# Editing a minibinder against RecX

The target is the regulatory protein RecX from Flavobacteriales.

Target sequence: MSGIQPLDMKVVSKLMRYCAYRERSKKEVIQKLQSLGVSFSDPYLDYLTNNNYLNFSRYAHAFALGKFRINKWGKQKIKQALHLNGVDHDLINTAVSSINDEDYTITLNSLAKNKLKDIKGKNEFEIRSKASRYLISKGYEPELIKQALDGLLKD

Starting binder, 86 residues: MSEEERRRRIRERRERVVRKLLKISDGLSLEEDQLFDEVASHVQIGELREEEDRRAAIRAVRRFLRTTDNPRIRRILEEILEILEE

Predicted starting complex, target first:
Amino acid sequence: MSGIQPLDMKVVSKLMRYCAYRERSKKEVIQKLQSLGVSFSDPYLDYLTNNNYLNFSRYAHAFALGKFRINKWGKQKIKQALHLNGVDHDLINTAVSSINDEDYTITLNSLAKNKLKDIKGKNEFEIRSKASRYLISKGYEPELIKQALDGLLKD
Amino acid sequence: MSEEERRRRIRERRERVVRKLLKISDGLSLEEDQLFDEVASHVQIGELREEEDRRAAIRAVRRFLRTTDNPRIRRILEEILEILEE
Repeated sequence: MSGIQPLDMKVVSKLMRYCAYRERSKKEVIQKLQSLGVSFSDPYLDYLTNNNYLNFSRYAHAFALGKFRINKWGKQKIKQALHLNGVDHDLINTAVSSINDEDYTITLNSLAKNKLKDIKGKNEFEIRSKASRYLISKGYEPELIKQALDGLLKD
Repeated sequence: MSEEERRRRIRERRERVVRKLLKISDGLSLEEDQLFDEVASHVQIGELREEEDRRAAIRAVRRFLRTTDNPRIRRILEEILEILEE
């Protein structure tokens, strides 16, 4: 007989509905189990994974795409957030690398262009510093930010 | 109502909310950006399928409303709130 703990199928049913609504991280499922009074999560995680209700690669890809598309996050911020959600490093890198490079550049340029419209400064250095700080906070790479601002601030 | 029709209505509500969010995704202050991220996290990941996710999104929108004094952002947030409370 295996060492697998018996599963409460009422709990399994609730978890299956929870996961079917959207991709869930390991952390989210553990927290949901705790809210249902379950402290020993491994058998439930295995069951959900084996039945394709959980897939942390799918979670990471959906997260990265959503944060890039809607929140306009850069890759550095996406990586940090996925790490905080307990996603393995290899899955983070794969998910973030799936963001199309051309789309990434277009989005960064659009953010920079729109931010420059709102910035007041006495000179180009001050304006550039404020825009860079904002774009860094969105998670974009400093070298890409410089390229975008160089293009936008010349005639 | 069929289960497919119910899922379609939920997806359509989410899409309406996402469309509104995209109107204010640019030009936010650092504090406003953090509040926007909170709202967006409940919408894009949750897809507004569960009552818990919808309530969390409503609370996040109300926190954002209490923080921003930008009239355009406030108007759009109020429209989002109306959609979420349908």

All structures and binding effects here are model predictions, so experiments might show something different.

## Candidate 1

Q: Do the binder edits L28->W and E50->I improve or worsen binding?

A: They are predicted to worsen it. Both sit in loops, but neither the starting design nor this candidate has a reliable placement on the target, so contacts cannot explain why. The starting design remains the template, the best design so far.

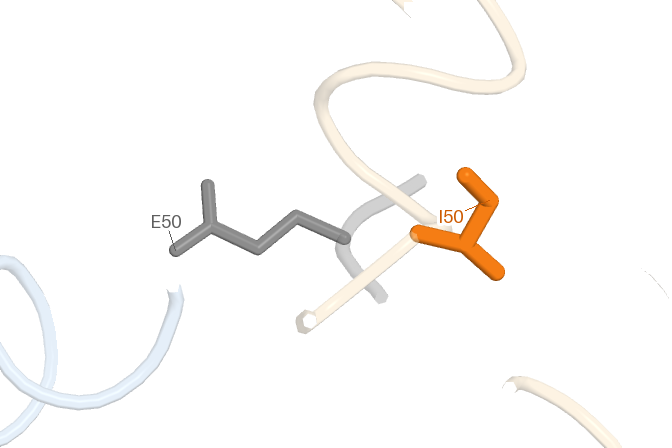
E50->I, with the old binder overlaid on the new pose and no target residue near enough to draw; close-ups show old side chains gray, new ones orange and target residues blue. Dashes in these pictures mark polar contacts in a single prediction; the text goes by what most predictions agree on, which may be fewer bonds.

## Candidate 2

Q: Would S41->E and Q44->V leave the binder binding any differently from the template?

A: Yes, more weakly, the model predicts. Helix 2 gains an acid and trades an amide for a branched hydrocarbon, but the pose remains uncertain. Neither edit is kept.

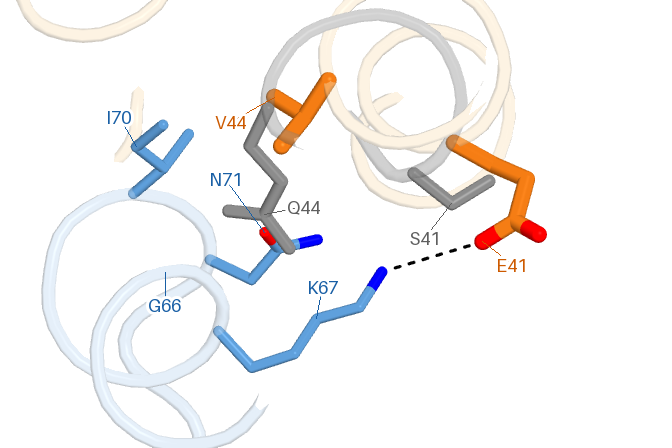
Q44->V and S41->E with target G66, K67, I70 and N71.

## Candidate 3

Q: Does D53->N make the association less stable?

A: Yes, its computed stability falls. Helix 3 loses a negative charge, though without a trustworthy pose no target partner can be assigned. The template stands.

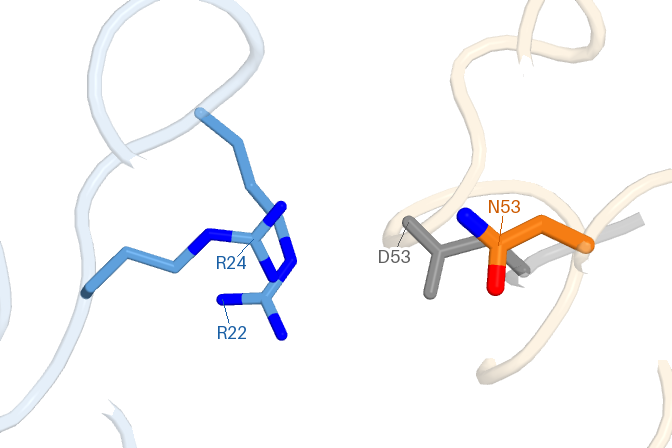
D53->N with target R22 and R24.

## Candidate 4

Q: R6->L, L30->Q and D37->M would impair recognition of the target. True?

A: True, as modelled. These edits in helices 1 and 2 remove charges and make a leucine site polar. Placement is still unresolved, and all are dropped.

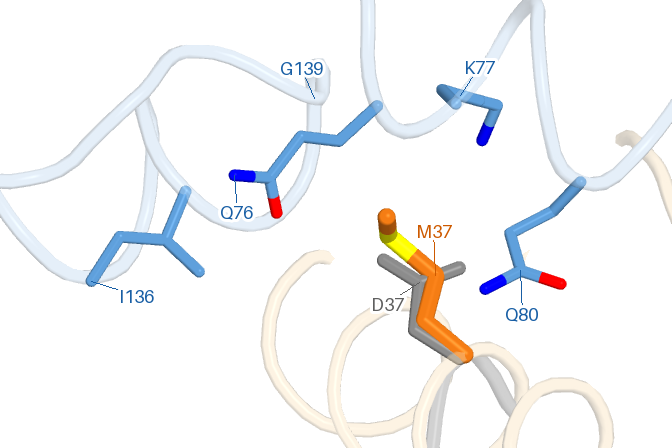
D37->M with target Q76, K77, Q80, I136 and G139, the old binder overlaid on the new pose.

## Candidate 5

Q: Do V18->A, L22->P and E52->K disrupt the association?

A: Yes, disruption is predicted, so the template stays. Proline may distort helix 1, alanine shrinks a side chain there, and helix 3 has a charge reversed. No dependable pose tells these effects apart.

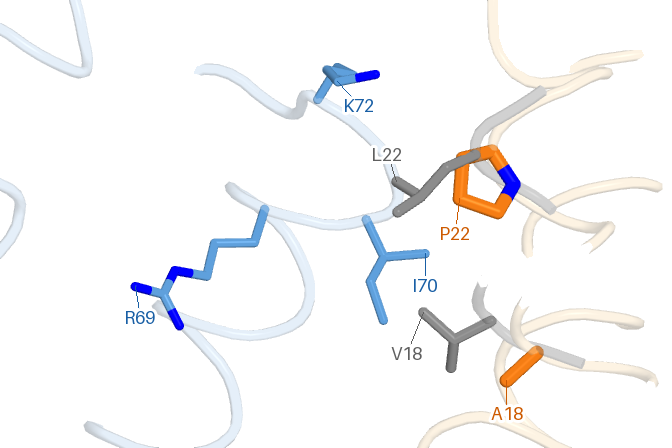
L22->P and V18->A with target R69, I70 and K72.

## Candidate 6

Q: Is binding better or worse with F36->Y and D37->V?

A: Worse, by prediction. Helix 2 gains a hydroxyl and loses an acid, with no settled interface to explain the result. Both edits are discarded.

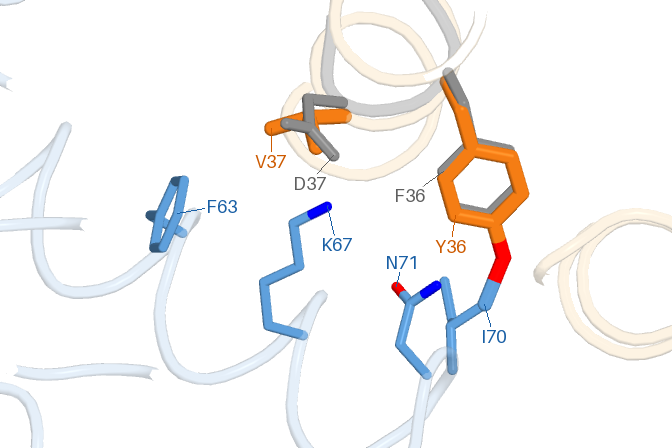
D37->V and F36->Y with target F63, K67, I70 and N71, the old binder overlaid on the new pose.

## Candidate 7

Q: Would D26->G and I45->H change how strongly the binder binds?

A: Yes, it is expected to bind more strongly, and this becomes the template. A credible pose appears: loop residue G26 grazes target N114, and the backbone of H45, in helix 2, hydrogen-bonds to target R22. Glycine's flexibility may let the loop settle, but neither edit is tested alone.

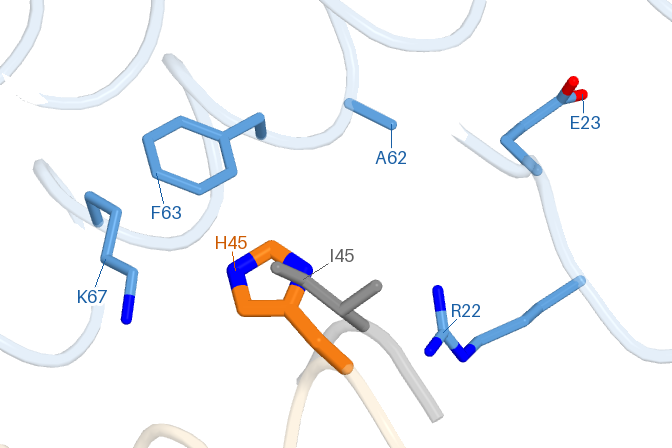
I45->H with target R22, E23, A62, F63 and K67.

## Candidate 8

Q: Do R7->I and L22->I destabilize the complex?

A: No, the modelled complex becomes more stable, and both carry forward. In helix 1, R7 has no lasting contact, whereas I7 lies against target Y21. I22 meets target I70, as leucine does. Binder R11 gains a hydrogen bond to the backbone of target A20, and binder S25 bonds to target K72 and the backbone of I70. Removing a positive charge near a basic surface may help seat the helix.

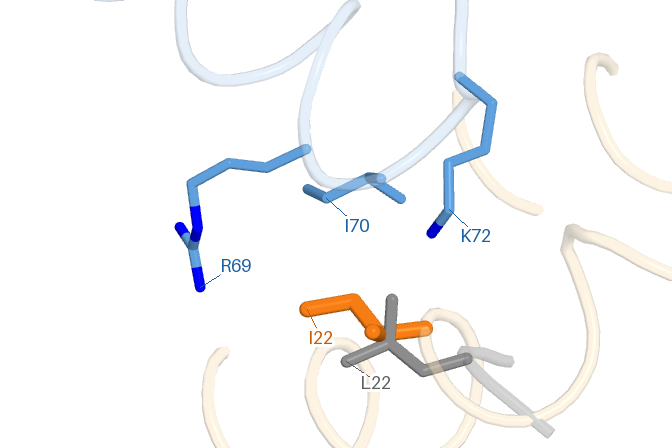
L22->I with target R69, I70 and K72.

## Candidate 9

Q: E3->N would impair recognition. True?

A: Not true; predicted recognition holds steady. Either side chain in this helix 1 position only brushes target R17, suggesting the charge contributes little in this template. E3 stays.

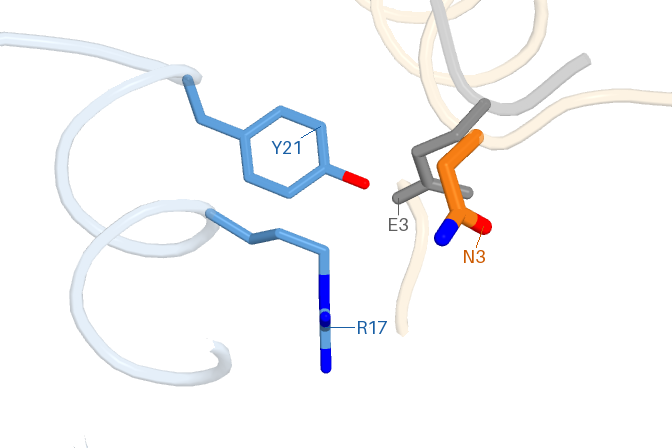
E3->N with target R17 and Y21.

## Candidate 10

Q: Do R6->I and H45->D disrupt the association?

A: No, they are predicted to promote it, giving a new template. Position 6 has no stable target contact before or after. H45 rests against target R22, while D45 forms a backbone hydrogen bond to it and a salt bridge with target K67. Binder E3 now pairs with target R17, which binder I7 also contacts. An acid plausibly suits this basic patch, though the edits' shares are unknown.

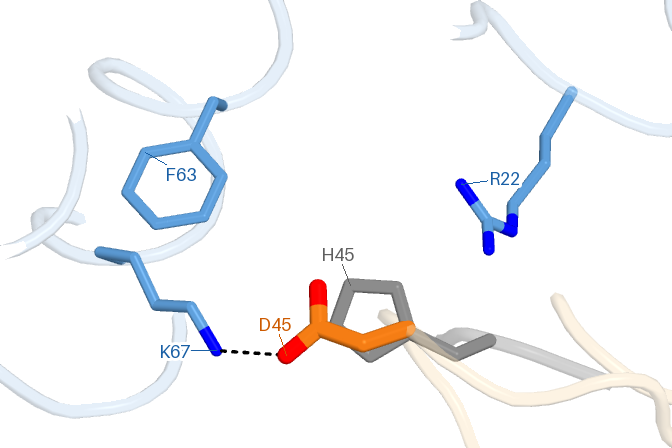
H45->D with target R22, F63 and K67.

## Candidate 11

Q: Do E3->D, D33->E and A40->H improve or worsen binding?

A: They greatly worsen predicted binding and are dropped. D3 keeps the salt bridge to target R17. In helix 2, E33 keeps the bridge to target K138 and adds contact with Y134. A40 only skims target I70 and N71, whereas H40 presses on the first and hydrogen-bonds to the second. However, binder V18 and S25 lose contacts at target I70, and S25 its packing against K72. The larger side chains may displace helix 1.

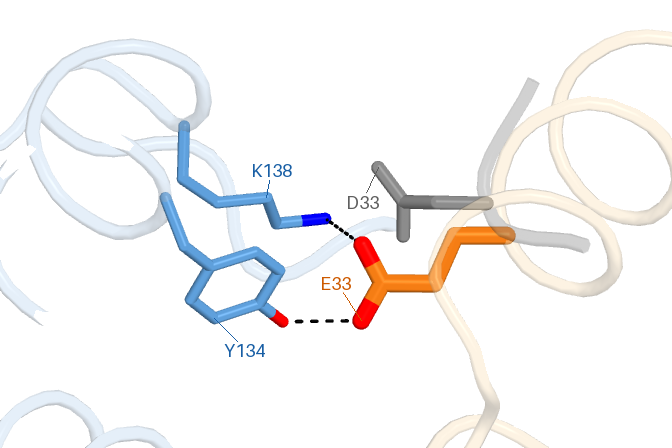
D33->E with target Y134 and K138.

## Candidate 12

Q: Would E3->D and D45->P make the binder bind any differently?

A: Yes, far more weakly in the model, so the template stays. D3 still pairs with target R17 but no longer packs against it. P45 loses the backbone bond to target R22 and the bridge to K67, and binder E47 loses its bridge to R22. Proline, uncharged and lacking a backbone NH, is a plausible cause, but E3->D is never tested alone.

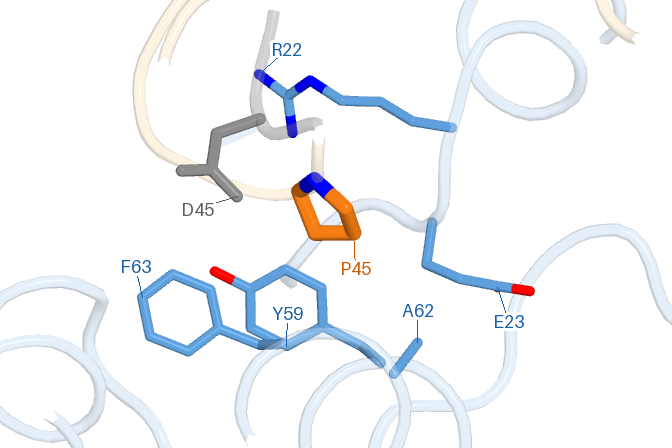
D45->P with target R22, E23, Y59, A62 and F63, the old binder overlaid on the new pose.

## Candidate 13

Q: Does G27->I make the association less stable?

A: No, computed stability rises, and I27 joins the template. In this loop, glycine lightly touches target N114 and D118, and isoleucine only N114, so direct contact does not explain the gain. A stiffer loop may reposition the binder: its Q44 gains a hydrogen bond to target K67 and its E47 backbone one to target Y21, although binder I7 and S25 lose some packing.

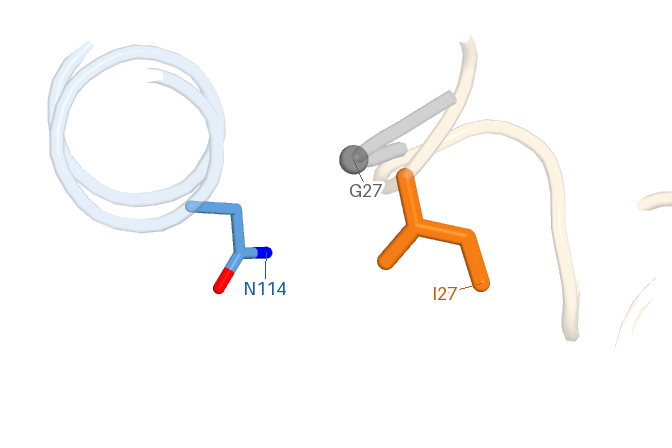
G27->I with target N114.

## Candidate 14

Q: D45->H, E47->D and R49->Y would impair recognition. True?

A: Not true; modelled recognition is about level, and the template is retained. H45 keeps the backbone bond to target R22 but exchanges the K67 bridge for packing against F63. In the following loop, D47 preserves the bridges to target R22 and R24, while the backbone bond to target Y21 passes from binder position 47 to L48. Y49 lies against Y21, where arginine has no persistent contact. Binder Q44 also loses target K67, so gains and losses may cancel.

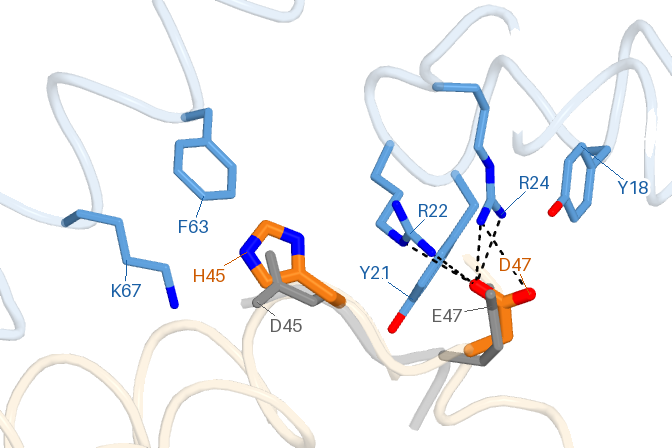
E47->D and D45->H with target Y18, Y21, R22, R24, F63 and K67.

## Candidate 15

Q: Do S41->D, E47->D and R49->Y disrupt the association?

A: No, the model favors it, and all enter the template. Unlike the unengaged serine, D41 in helix 2 forms a salt bridge with target K67 and a hydrogen bond to N71. D47 still pairs with target R22 and R24. Both D47 and Y49 pack against target Y21, and Y49 hydrogen-bonds to R24. Candidate 14 shares these loop edits, so the advantage over it seems to come from adding D41, retaining D45, or both.

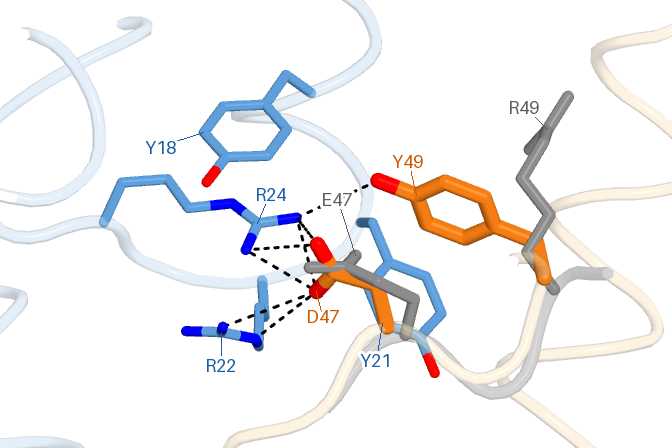
E47->D and R49->Y with target Y18, Y21, R22 and R24.

## Candidate 16

Q: Does L21->E improve or worsen binding?

A: It sharply worsens predicted binding and is rejected. In helix 1, leucine hardly reaches target I70, while glutamate sits against it, placing a charge beside a hydrophobic side chain. That mismatch may shift the adjoining loop: binder G26 and L28 lose backbone bonds to target N114 and K115, respectively.

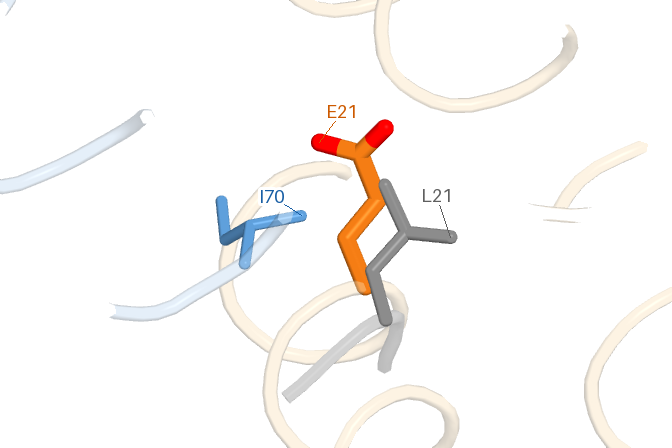
L21->E with target I70, the old binder overlaid on the new pose.

## Candidate 17

Q: Would R14->Y and Q44->L alter binding strength?

A: Yes, much weaker binding is expected, and neither is kept. Despite lying near positively charged target R22, R14 in helix 1 packs against target Y21 and hydrogen-bonds to its backbone; Y14 scarcely contacts Y21. In helix 2, L44 retains packing against target I70 but loses glutamine's contact with K67 and hydrogen bond to N71. Lost polar anchoring at either site could be responsible.

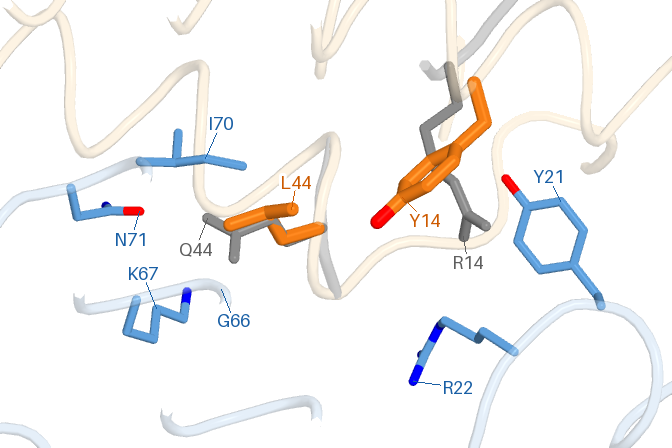
Q44->L and R14->Y with target Y21, R22, G66, K67, I70 and N71.

## What RecX wants from a binder

Candidate 15 is the best overall, with a confidently modelled interface and far better predicted binding than the start. It carries R6->I, R7->I, L22->I, D26->G, G27->I, S41->D, I45->D, E47->D and R49->Y.

Final sequence: MSEEEIIRRIRERRERVVRKLIKISGILSLEEDQLFDEVADHVQDGDLYEEEDRRAAIRAVRRFLRTTDNPRIRRILEEILEILEE

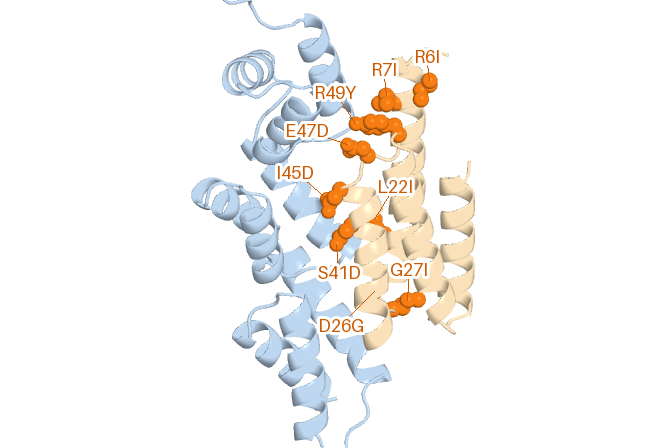
The final complex, with the target pale blue, the binder pale orange and side chains that differ from the start as orange spheres.

The predictions favor acids facing the target's basic residues: binder E3 at R17, D33 at K138, D41 and D45 at K67, and D47 at R22 and R24. They favor hydrophobic or aromatic side chains elsewhere: binder I10 and Y49 against target Y21, binder V18, I22 and F36 against target I70, and binder L30 against target K115 and Y134.

Hydrogen bonds complete the modelled interface. Binder R11, R14 and S25 reach the target's backbone, and binder D37 and Q44 bond to target N71. The binder's backbone at G26, L28, D45, G46 and L48 also engages the target.

The predictions argue against glutamate at binder position 21. Less certainly, because these edits come in groups, they disfavor proline at 45, added bulk at 33 and 40, shortening E3, and replacing R14 or Q44 with more hydrophobic residues. A new local contact is a poor guide when contacts elsewhere are lost with it.